# Tuning a minibinder against a glycerol operon antiterminator

The target is the glycerol uptake operon antiterminator regulatory protein from Bacillaceae.

Target sequence: MPKITNMVQSQVIASIKKEKDIEKAIKAEADITFLLTGNLINTKDYIDRLRHAGKKVFVHIDFIEGISNTPSAIQYIAQKWRPTGIITTKSNLIKYANEEGLLTIQRIFLIDHSGMKKGIDIAHKCKPHAIEVLPGLMPNIIDNLTKQTRLPIIAGGLISNKNEILQGLRAGALAISTGDPKLWNLGL

The starting binder is a helical protein of 63 residues: DIMLELMELFESLEEKSPEDQEKVEAQAAEIVAKEKDPKKREELLASFKRLVKNYWGYKEKNQ

Predicted starting complex, target first:
Amino acid sequence: MPKITNMVQSQVIASIKKEKDIEKAIKAEADITFLLTGNLINTKDYIDRLRHAGKKVFVHIDFIEGISNTPSAIQYIAQKWRPTGIITTKSNLIKYANEEGLLTIQRIFLIDHSGMKKGIDIAHKCKPHAIEVLPGLMPNIIDNLTKQTRLPIIAGGLISNKNEILQGLRAGALAISTGDPKLWNLGL
Amino acid sequence: DIMLELMELFESLEEKSPEDQEKVEAQAAEIVAKEKDPKKREELLASFKRLVKNYWGYKEKNQ
């Protein structure tokens, strides 16, 4: 999976949860951004602003209001919005996005340990470029994932300080995503 | 989608504290009530409750 691995210059990814934080992300050292806000009307503008600032933009389509779970929705995103890639929990959309040439991140919510094998099996079938795991604060979960798949692991969700970021990286995550702008300029 | 709603509830813990546990559990119960299989409902709720408890336990130890 060299495409995403080669893209990571900062091991902290800026997860943008509010429009007001777009400008903070543009000014930040984090070079990869996850866009977790928007709708059919405003998301292209958000993507364009981030791209014009030199950021790589992954749209978290589960959080974008108005997006249908269809191939044509993914075709529209790829052709009209032209993000760097997408993030989704919906493995069928990973397949469609791969066909459009987008980079793809499969998000997996691990409610308990028994779901890990199932989550990994789903990811291997849809062939994303990376996995984002939630919860990302449990280094033993990250370590277990890295032993069970060669897909790069991005840890995310509820990460609020530098020590938590370092623990996730030490456990084997390629990168850590955080919605806290105070963490977007750590120089890691 | 039940799992998406549970994921969003879990992410909301960033703005909550252990004192909110009863409210979070009530919200989780409302979400899993959409699952028609009673056994799956019970298992989902139990798993989510353990996840929340483990999360706050992790935060307490790793301050």

The site on the target has a hydrophobic floor that includes Phe109, Ile111, Leu134, Pro135, Leu137 and Leu158, bordered by the charged Lys17, Arg107, Asp112 and Glu164. The binder meets it with helices 1 and 3.

All structures and outcomes here are a model's predictions, plausible but never measured. Each candidate is built from and compared with the reference, the best design so far.

## Candidate 1

In the p.Glu14Trp/p.Glu15Asp variant, the predicted interaction with the target is strengthened. On binder helix 1, Glu14 pairs with target Lys17 and touches Leu158. Tryptophan gives up the salt bridge but spreads across target Leu158, Ile159, Ser160 and Asp180. Binder position 15 has no steady contact before or after, so the broad ring is the likelier cause, though it is not tested alone. Both mutations are kept.

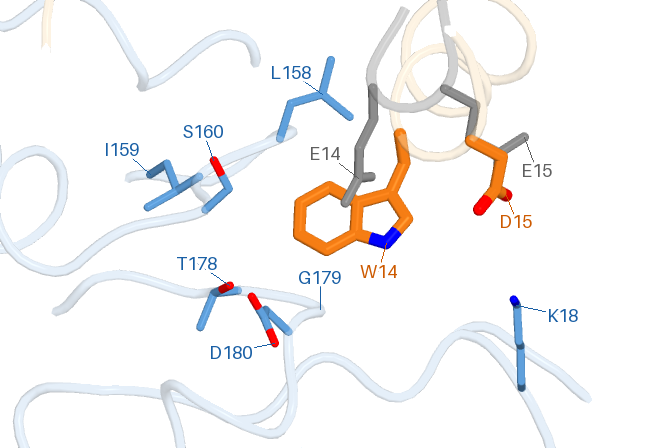
The p.Glu14Trp/p.Glu15Asp mutations, with old side chains gray, new ones orange, and target residues including Lys18, Leu158 and Asp180 blue. Here and below, any dashes link polar atoms that lie close in one sampled model; the description keeps to bonds found in a majority of the models.

## Candidate 2

For p.Met7Phe/p.Tyr58Ser, predicted affinity falls far below the reference. Binder Phe7 keeps most of methionine's partners, although nearby Glu11 switches its salt bridge from target Arg107 to Lys17. On helix 3, the small Ser58 loses tyrosine's packing against target Leu137 and Pro139, and its hydrogen bonds to Gln167 and the Leu137 backbone. Either mutation could be responsible.

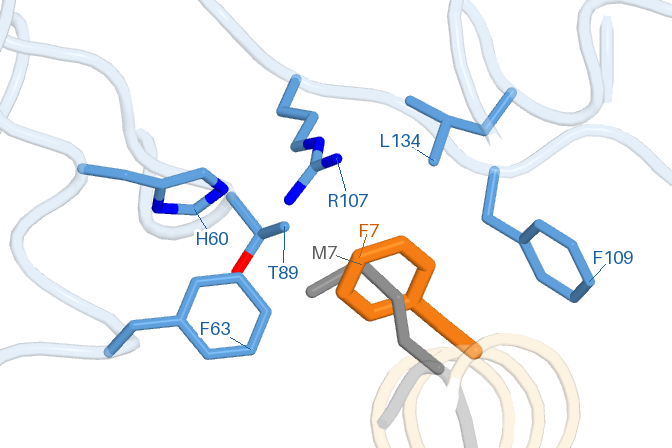
The p.Met7Phe mutation beside target Phe63, Arg107, Phe109 and Leu134.

## Candidate 3

The binder bearing p.Met3Arg/p.Lys59Glu is expected to stick far worse than the reference. Its Arg3 gains a salt bridge with target Asp112, but leaves Phe109 and approaches the positive Lys118. Binder Lys59 lies against target Leu137, pairs with Glu164, and hydrogen-bonds to Ser160 and the Leu158 backbone. Glutamate keeps none of this, plausibly because it has the opposite charge and cannot donate those bonds.

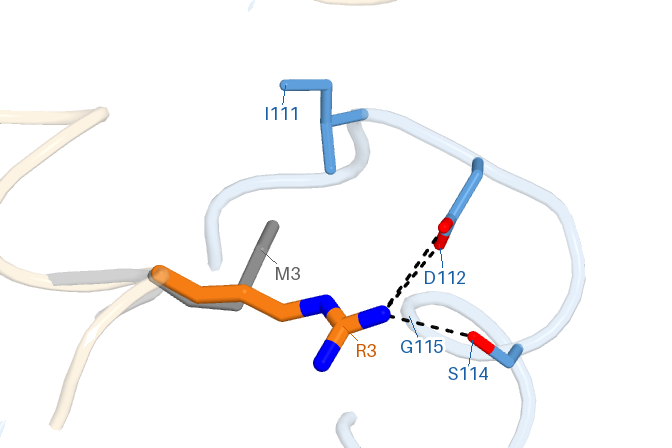
The p.Met3Arg mutation near target Ile111, Asp112 and Ser114, with the old binder superimposed on the new pose.

## Candidate 4

The model says p.Trp14Leu/p.Ser47His greatly weakens the interface. Binder Leu14 reaches only target Leu158, whereas His47 preserves serine's contact with target Ile111 and hydrogen bond to Asp112. Losing the tryptophan's coverage therefore seems the more probable cause.

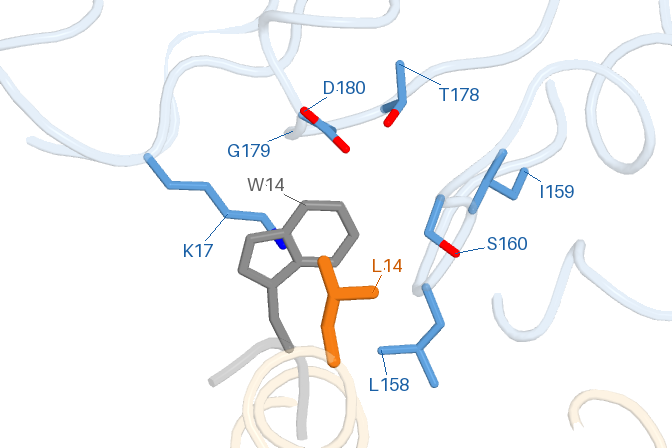
The p.Trp14Leu mutation beside target Leu158, Ile159, Ser160 and Asp180.

## Candidate 5

In the p.Gln21Thr/p.Tyr55Glu variant, the modelled interaction is strengthened. Binder position 21, on helix 2, makes no steady contact either way. Glu55 keeps tyrosine's contact with target Leu137 and trades Leu158 for Pro135. Meanwhile binder Glu11 and Trp14 both engage target Lys17, and binder Tyr58 gains target Met138 while losing its bond to the Leu137 backbone. The benefit may come from this overall resettling. Both mutations carry forward.

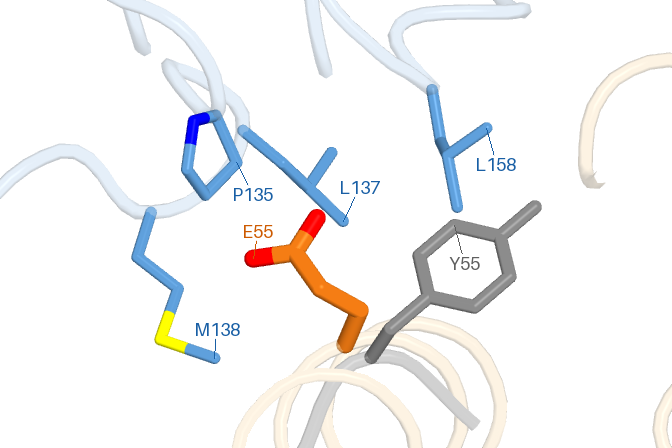
The p.Tyr55Glu mutation among target Pro135, Leu137, Met138 and Leu158.

## Candidate 6

For p.Glu11Met/p.Tyr58Leu, computed affinity is greatly diminished. The model cannot place this binder reliably, so only the old contacts offer clues. Methionine cannot reproduce the salt bridges from binder Glu11 to target Lys17 and Arg107, and leucine lacks the hydroxyl that lets binder Tyr58 bond to target Gln167.

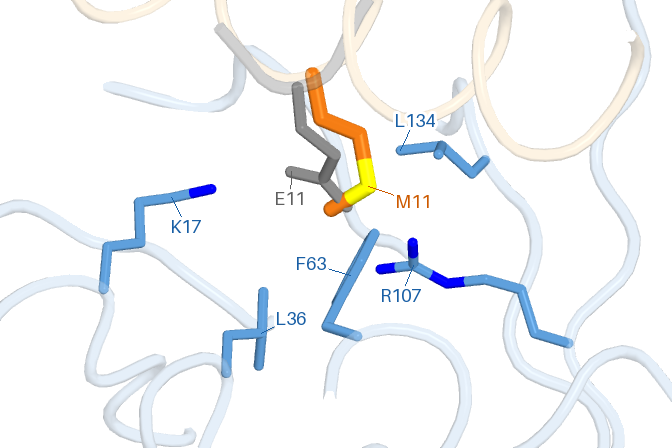
The p.Glu11Met mutation, superimposed on the earlier pose, near target Lys17, Arg107 and Leu134.

## Candidate 7

The binder bearing p.Met3Trp/p.Glu11Phe is predicted to hold on far less well than the reference. Its placement is uncertain. Phenylalanine removes the negative charge facing target Lys17 and Arg107, while tryptophan may be too bulky where binder Met3 rests on target Phe109 and Ile111.

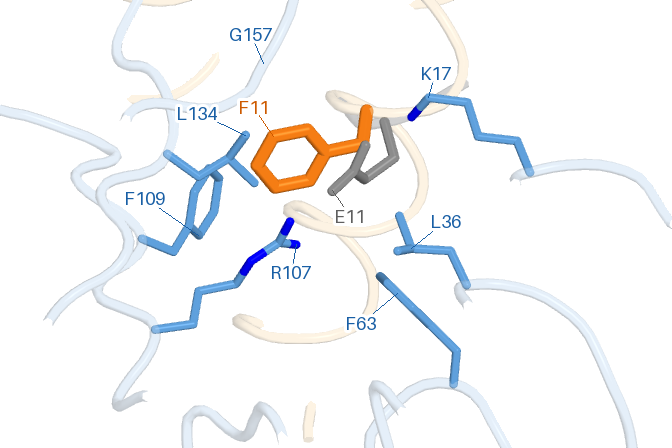
The p.Glu11Phe mutation, superimposed on the earlier pose, near target Lys17, Leu36 and Arg107.

## Candidate 8

According to the model, p.Met7Glu/p.Trp14Glu sharply weakens the interface. Binder Glu7 bonds to target His60 and Arg107 but loses methionine's contacts with Thr89 and Leu134. Binder Glu14 pairs with target Lys17 and bonds to the Gly179 and Asp180 backbone, yet abandons Leu158, Ile159 and Ser160. Pulling charges out of water is costly, and the new bonds probably fail to repay both that cost and the lost packing.

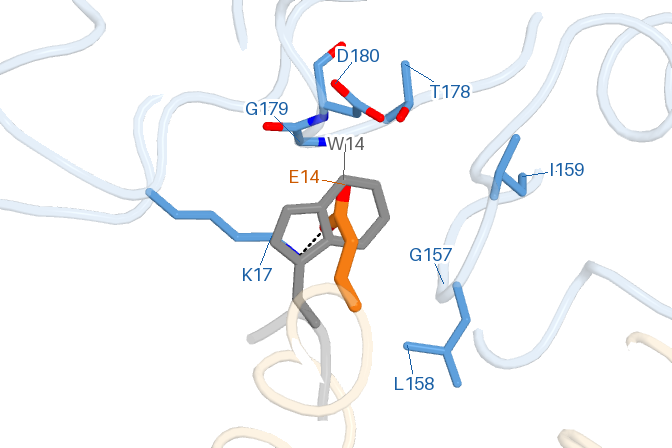
The p.Trp14Glu mutation beside target Lys17, Leu158, Gly179 and Asp180.

## Candidate 9

In the p.Glu8Met/p.Glu55Tyr variant, the predicted interaction is roughly preserved. Binder Met8 touches target Phe63, as glutamate does. The restored Tyr55 exchanges target Pro135 for Leu158, and binder Tyr58 recovers its backbone bond to target Leu137 but leaves Met138. Gains and losses may cancel, and the reference stands.

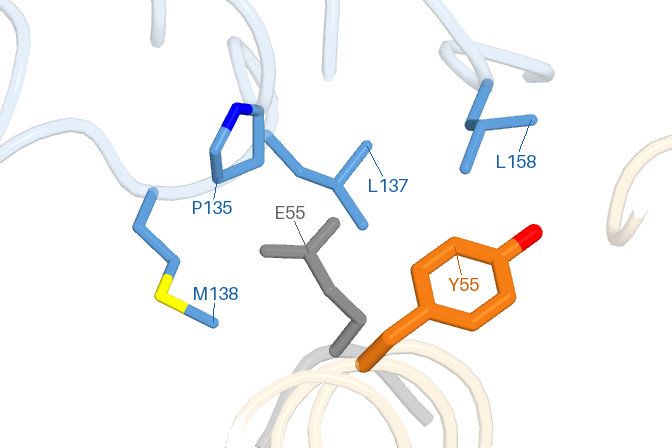
The p.Glu55Tyr mutation among target Pro135, Leu137, Met138 and Leu158.

## Candidate 10

For p.Leu6Glu/p.Asn54Met, expected affinity drops steeply, and no dependable bound structure emerges. In the reference, binder Leu6 only grazes target Phe109 and Ile111, and binder Asn54 just brushes target Met138. Such light contacts do not explain so large a loss.

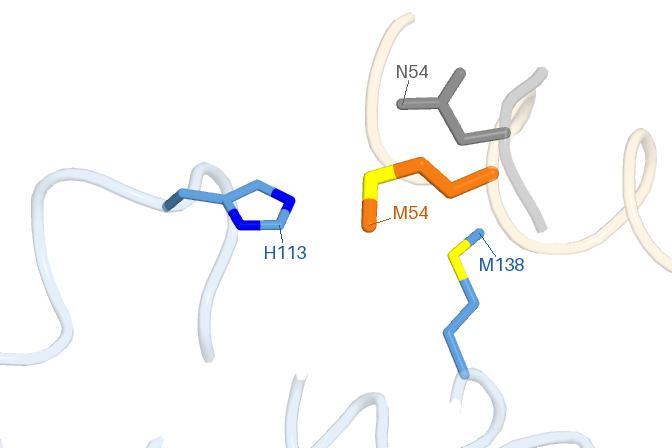
The p.Asn54Met mutation, superimposed on the earlier pose, near target His113 and Met138.

## Candidate 11

The binder bearing p.Leu4Ile/p.Leu51Gln is modelled as sticking far worse than the reference. Its position 4 shifts from target Asp62 to Thr89. On helix 3, Leu51 covers target Phe109 and Pro135, whereas glutamine meets Ile111 instead, and binder Met3, Met7 and Phe10 each lose some packing. A polar amide probably suits this greasy floor poorly, though its effect is not isolated.

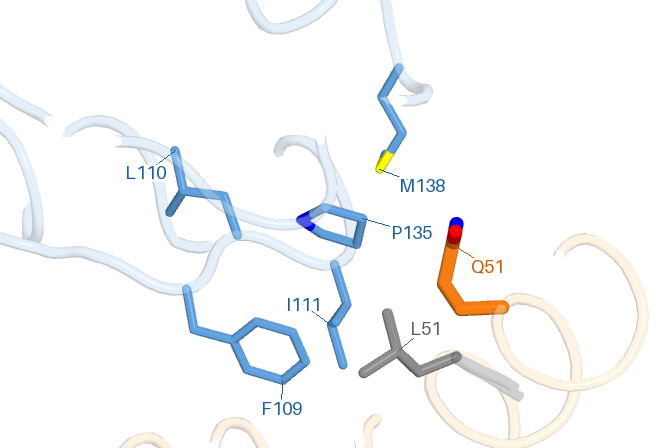
The p.Leu51Gln mutation beside target Phe109, Ile111 and Pro135.

## Candidate 12

The model says p.Glu8Met/p.Lys61Gln strengthens the interface. Binder position 8 stays against target Phe63, and position 61 has no steady partner before or after. Binder Met7 moves from target Thr89 to Asp62, and binder Glu11 from target Leu134 to Leu36. Methionine may suit an aromatic neighbour better than glutamate does, but it brings no net gain alongside Tyr55 in candidate 9, so the credit is unresolved. Both mutations join the reference.

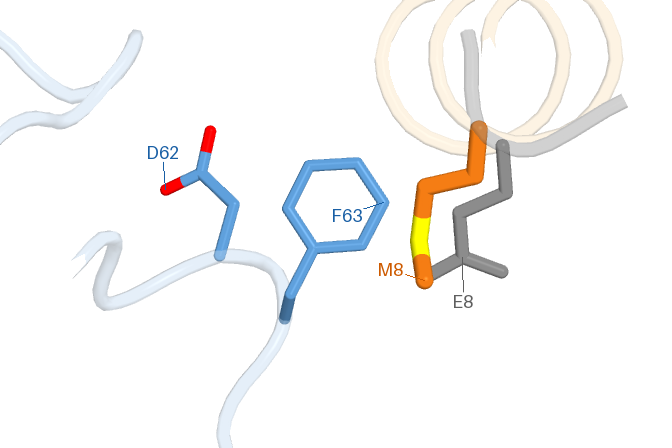
The p.Glu8Met mutation next to target Asp62 and Phe63.

## Candidate 13

In the p.Leu6Phe/p.Met7Arg variant, the computed interaction is severely weakened, with no trustworthy placement. Binder Met7 nestles among target Phe63, Arg107, Phe109 and Leu134, so arginine would bring a positive charge into largely nonpolar surroundings beside another arginine. Added bulk at binder position 6 may also contribute.

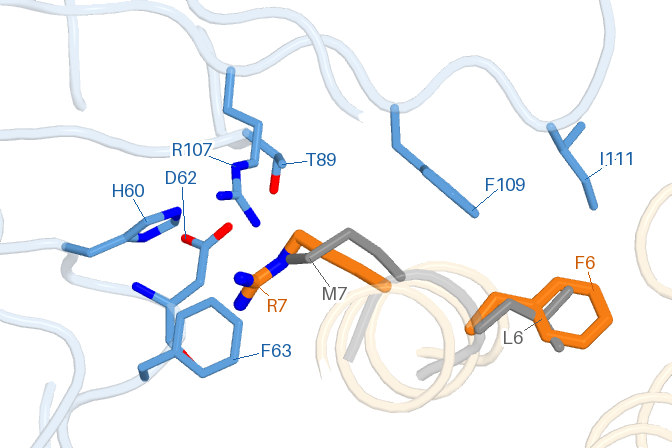
The p.Leu6Phe/p.Met7Arg mutations, superimposed on the earlier pose, near target Phe63, Arg107, Phe109 and Ile111.

## Candidate 14

For p.Met7Glu/p.Tyr58His, predicted affinity is far lower than the reference's. Binder Glu7 pairs with target Arg107 but loses Asp62 and Phe63. Binder His58 touches target Leu137 and bonds to its backbone, while giving up Met138, Pro139 and Gln167. As in candidate 8, new polar bonds appear not to make up for lost coverage.

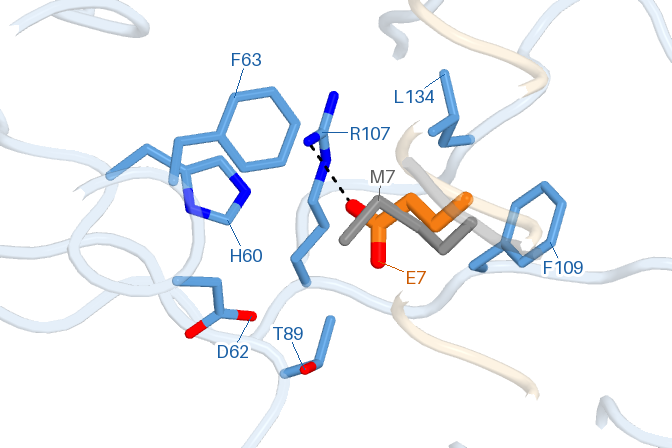
The p.Met7Glu mutation among target Phe63, Arg107, Phe109 and Leu134.

## Candidate 15

The binder bearing p.Glu11Gln/p.Ser47Asp is expected to stick much more weakly than the reference. Its Gln11 has only a hydrogen bond to target Arg107 in place of salt bridges to Lys17 and Arg107. Its Asp47 replaces serine's hydrogen bond to target Asp112 with a nearby like charge. Shapes change little, which points to electrostatics at one or both positions.

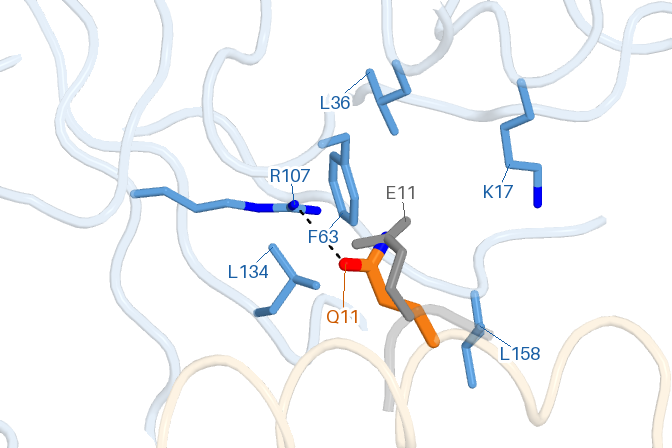
The p.Glu11Gln mutation near target Lys17, Phe63, Arg107 and Leu134.

## The final design

Candidate 12 is the best overall, and is predicted to bind far better than the start. It carries p.Glu8Met/p.Glu14Trp/p.Glu15Asp/p.Gln21Thr/p.Tyr55Glu/p.Lys61Gln.

Final sequence: DIMLELMMLFESLWDKSPEDTEKVEAQAAEIVAKEKDPKKREELLASFKRLVKNEWGYKEQNQ

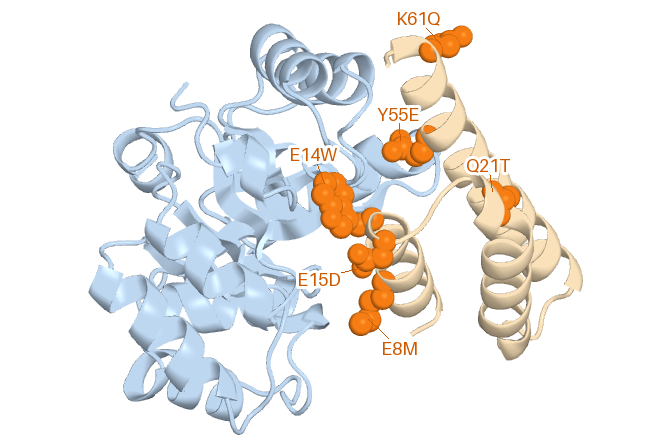
The final complex, with the target pale blue, the binder pale orange and side chains that differ from the start as orange spheres.

## What this target wants

The predictions favor nonpolar side chains over the target's floor: binder Met3, Met7, Phe10 and Leu51 all meet target Phe109. They also favor broad aromatics on the adjoining surface, with binder Trp14 across the target's Leu158 and Asp180 loops, and binder Tyr58 reaching target Pro139 and Gln167.

Around that core they favor matched polar partners: an acid at binder position 11 for target Lys17 and Arg107, a lysine at 59 for target Glu164, and a neutral hydrogen-bond donor at 47 for target Asp112. Binder positions 8 and 55 look more permissive.

The predictions argue against charge at binder position 7, polarity at 51, smaller residues at 14 or 58, acids at 47 or 59, and removing the acid at 11. Replacing binder Met3 or Leu6 also looks risky. Because mutations come in pairs, these preferences are inferences, firmest where different candidates agree.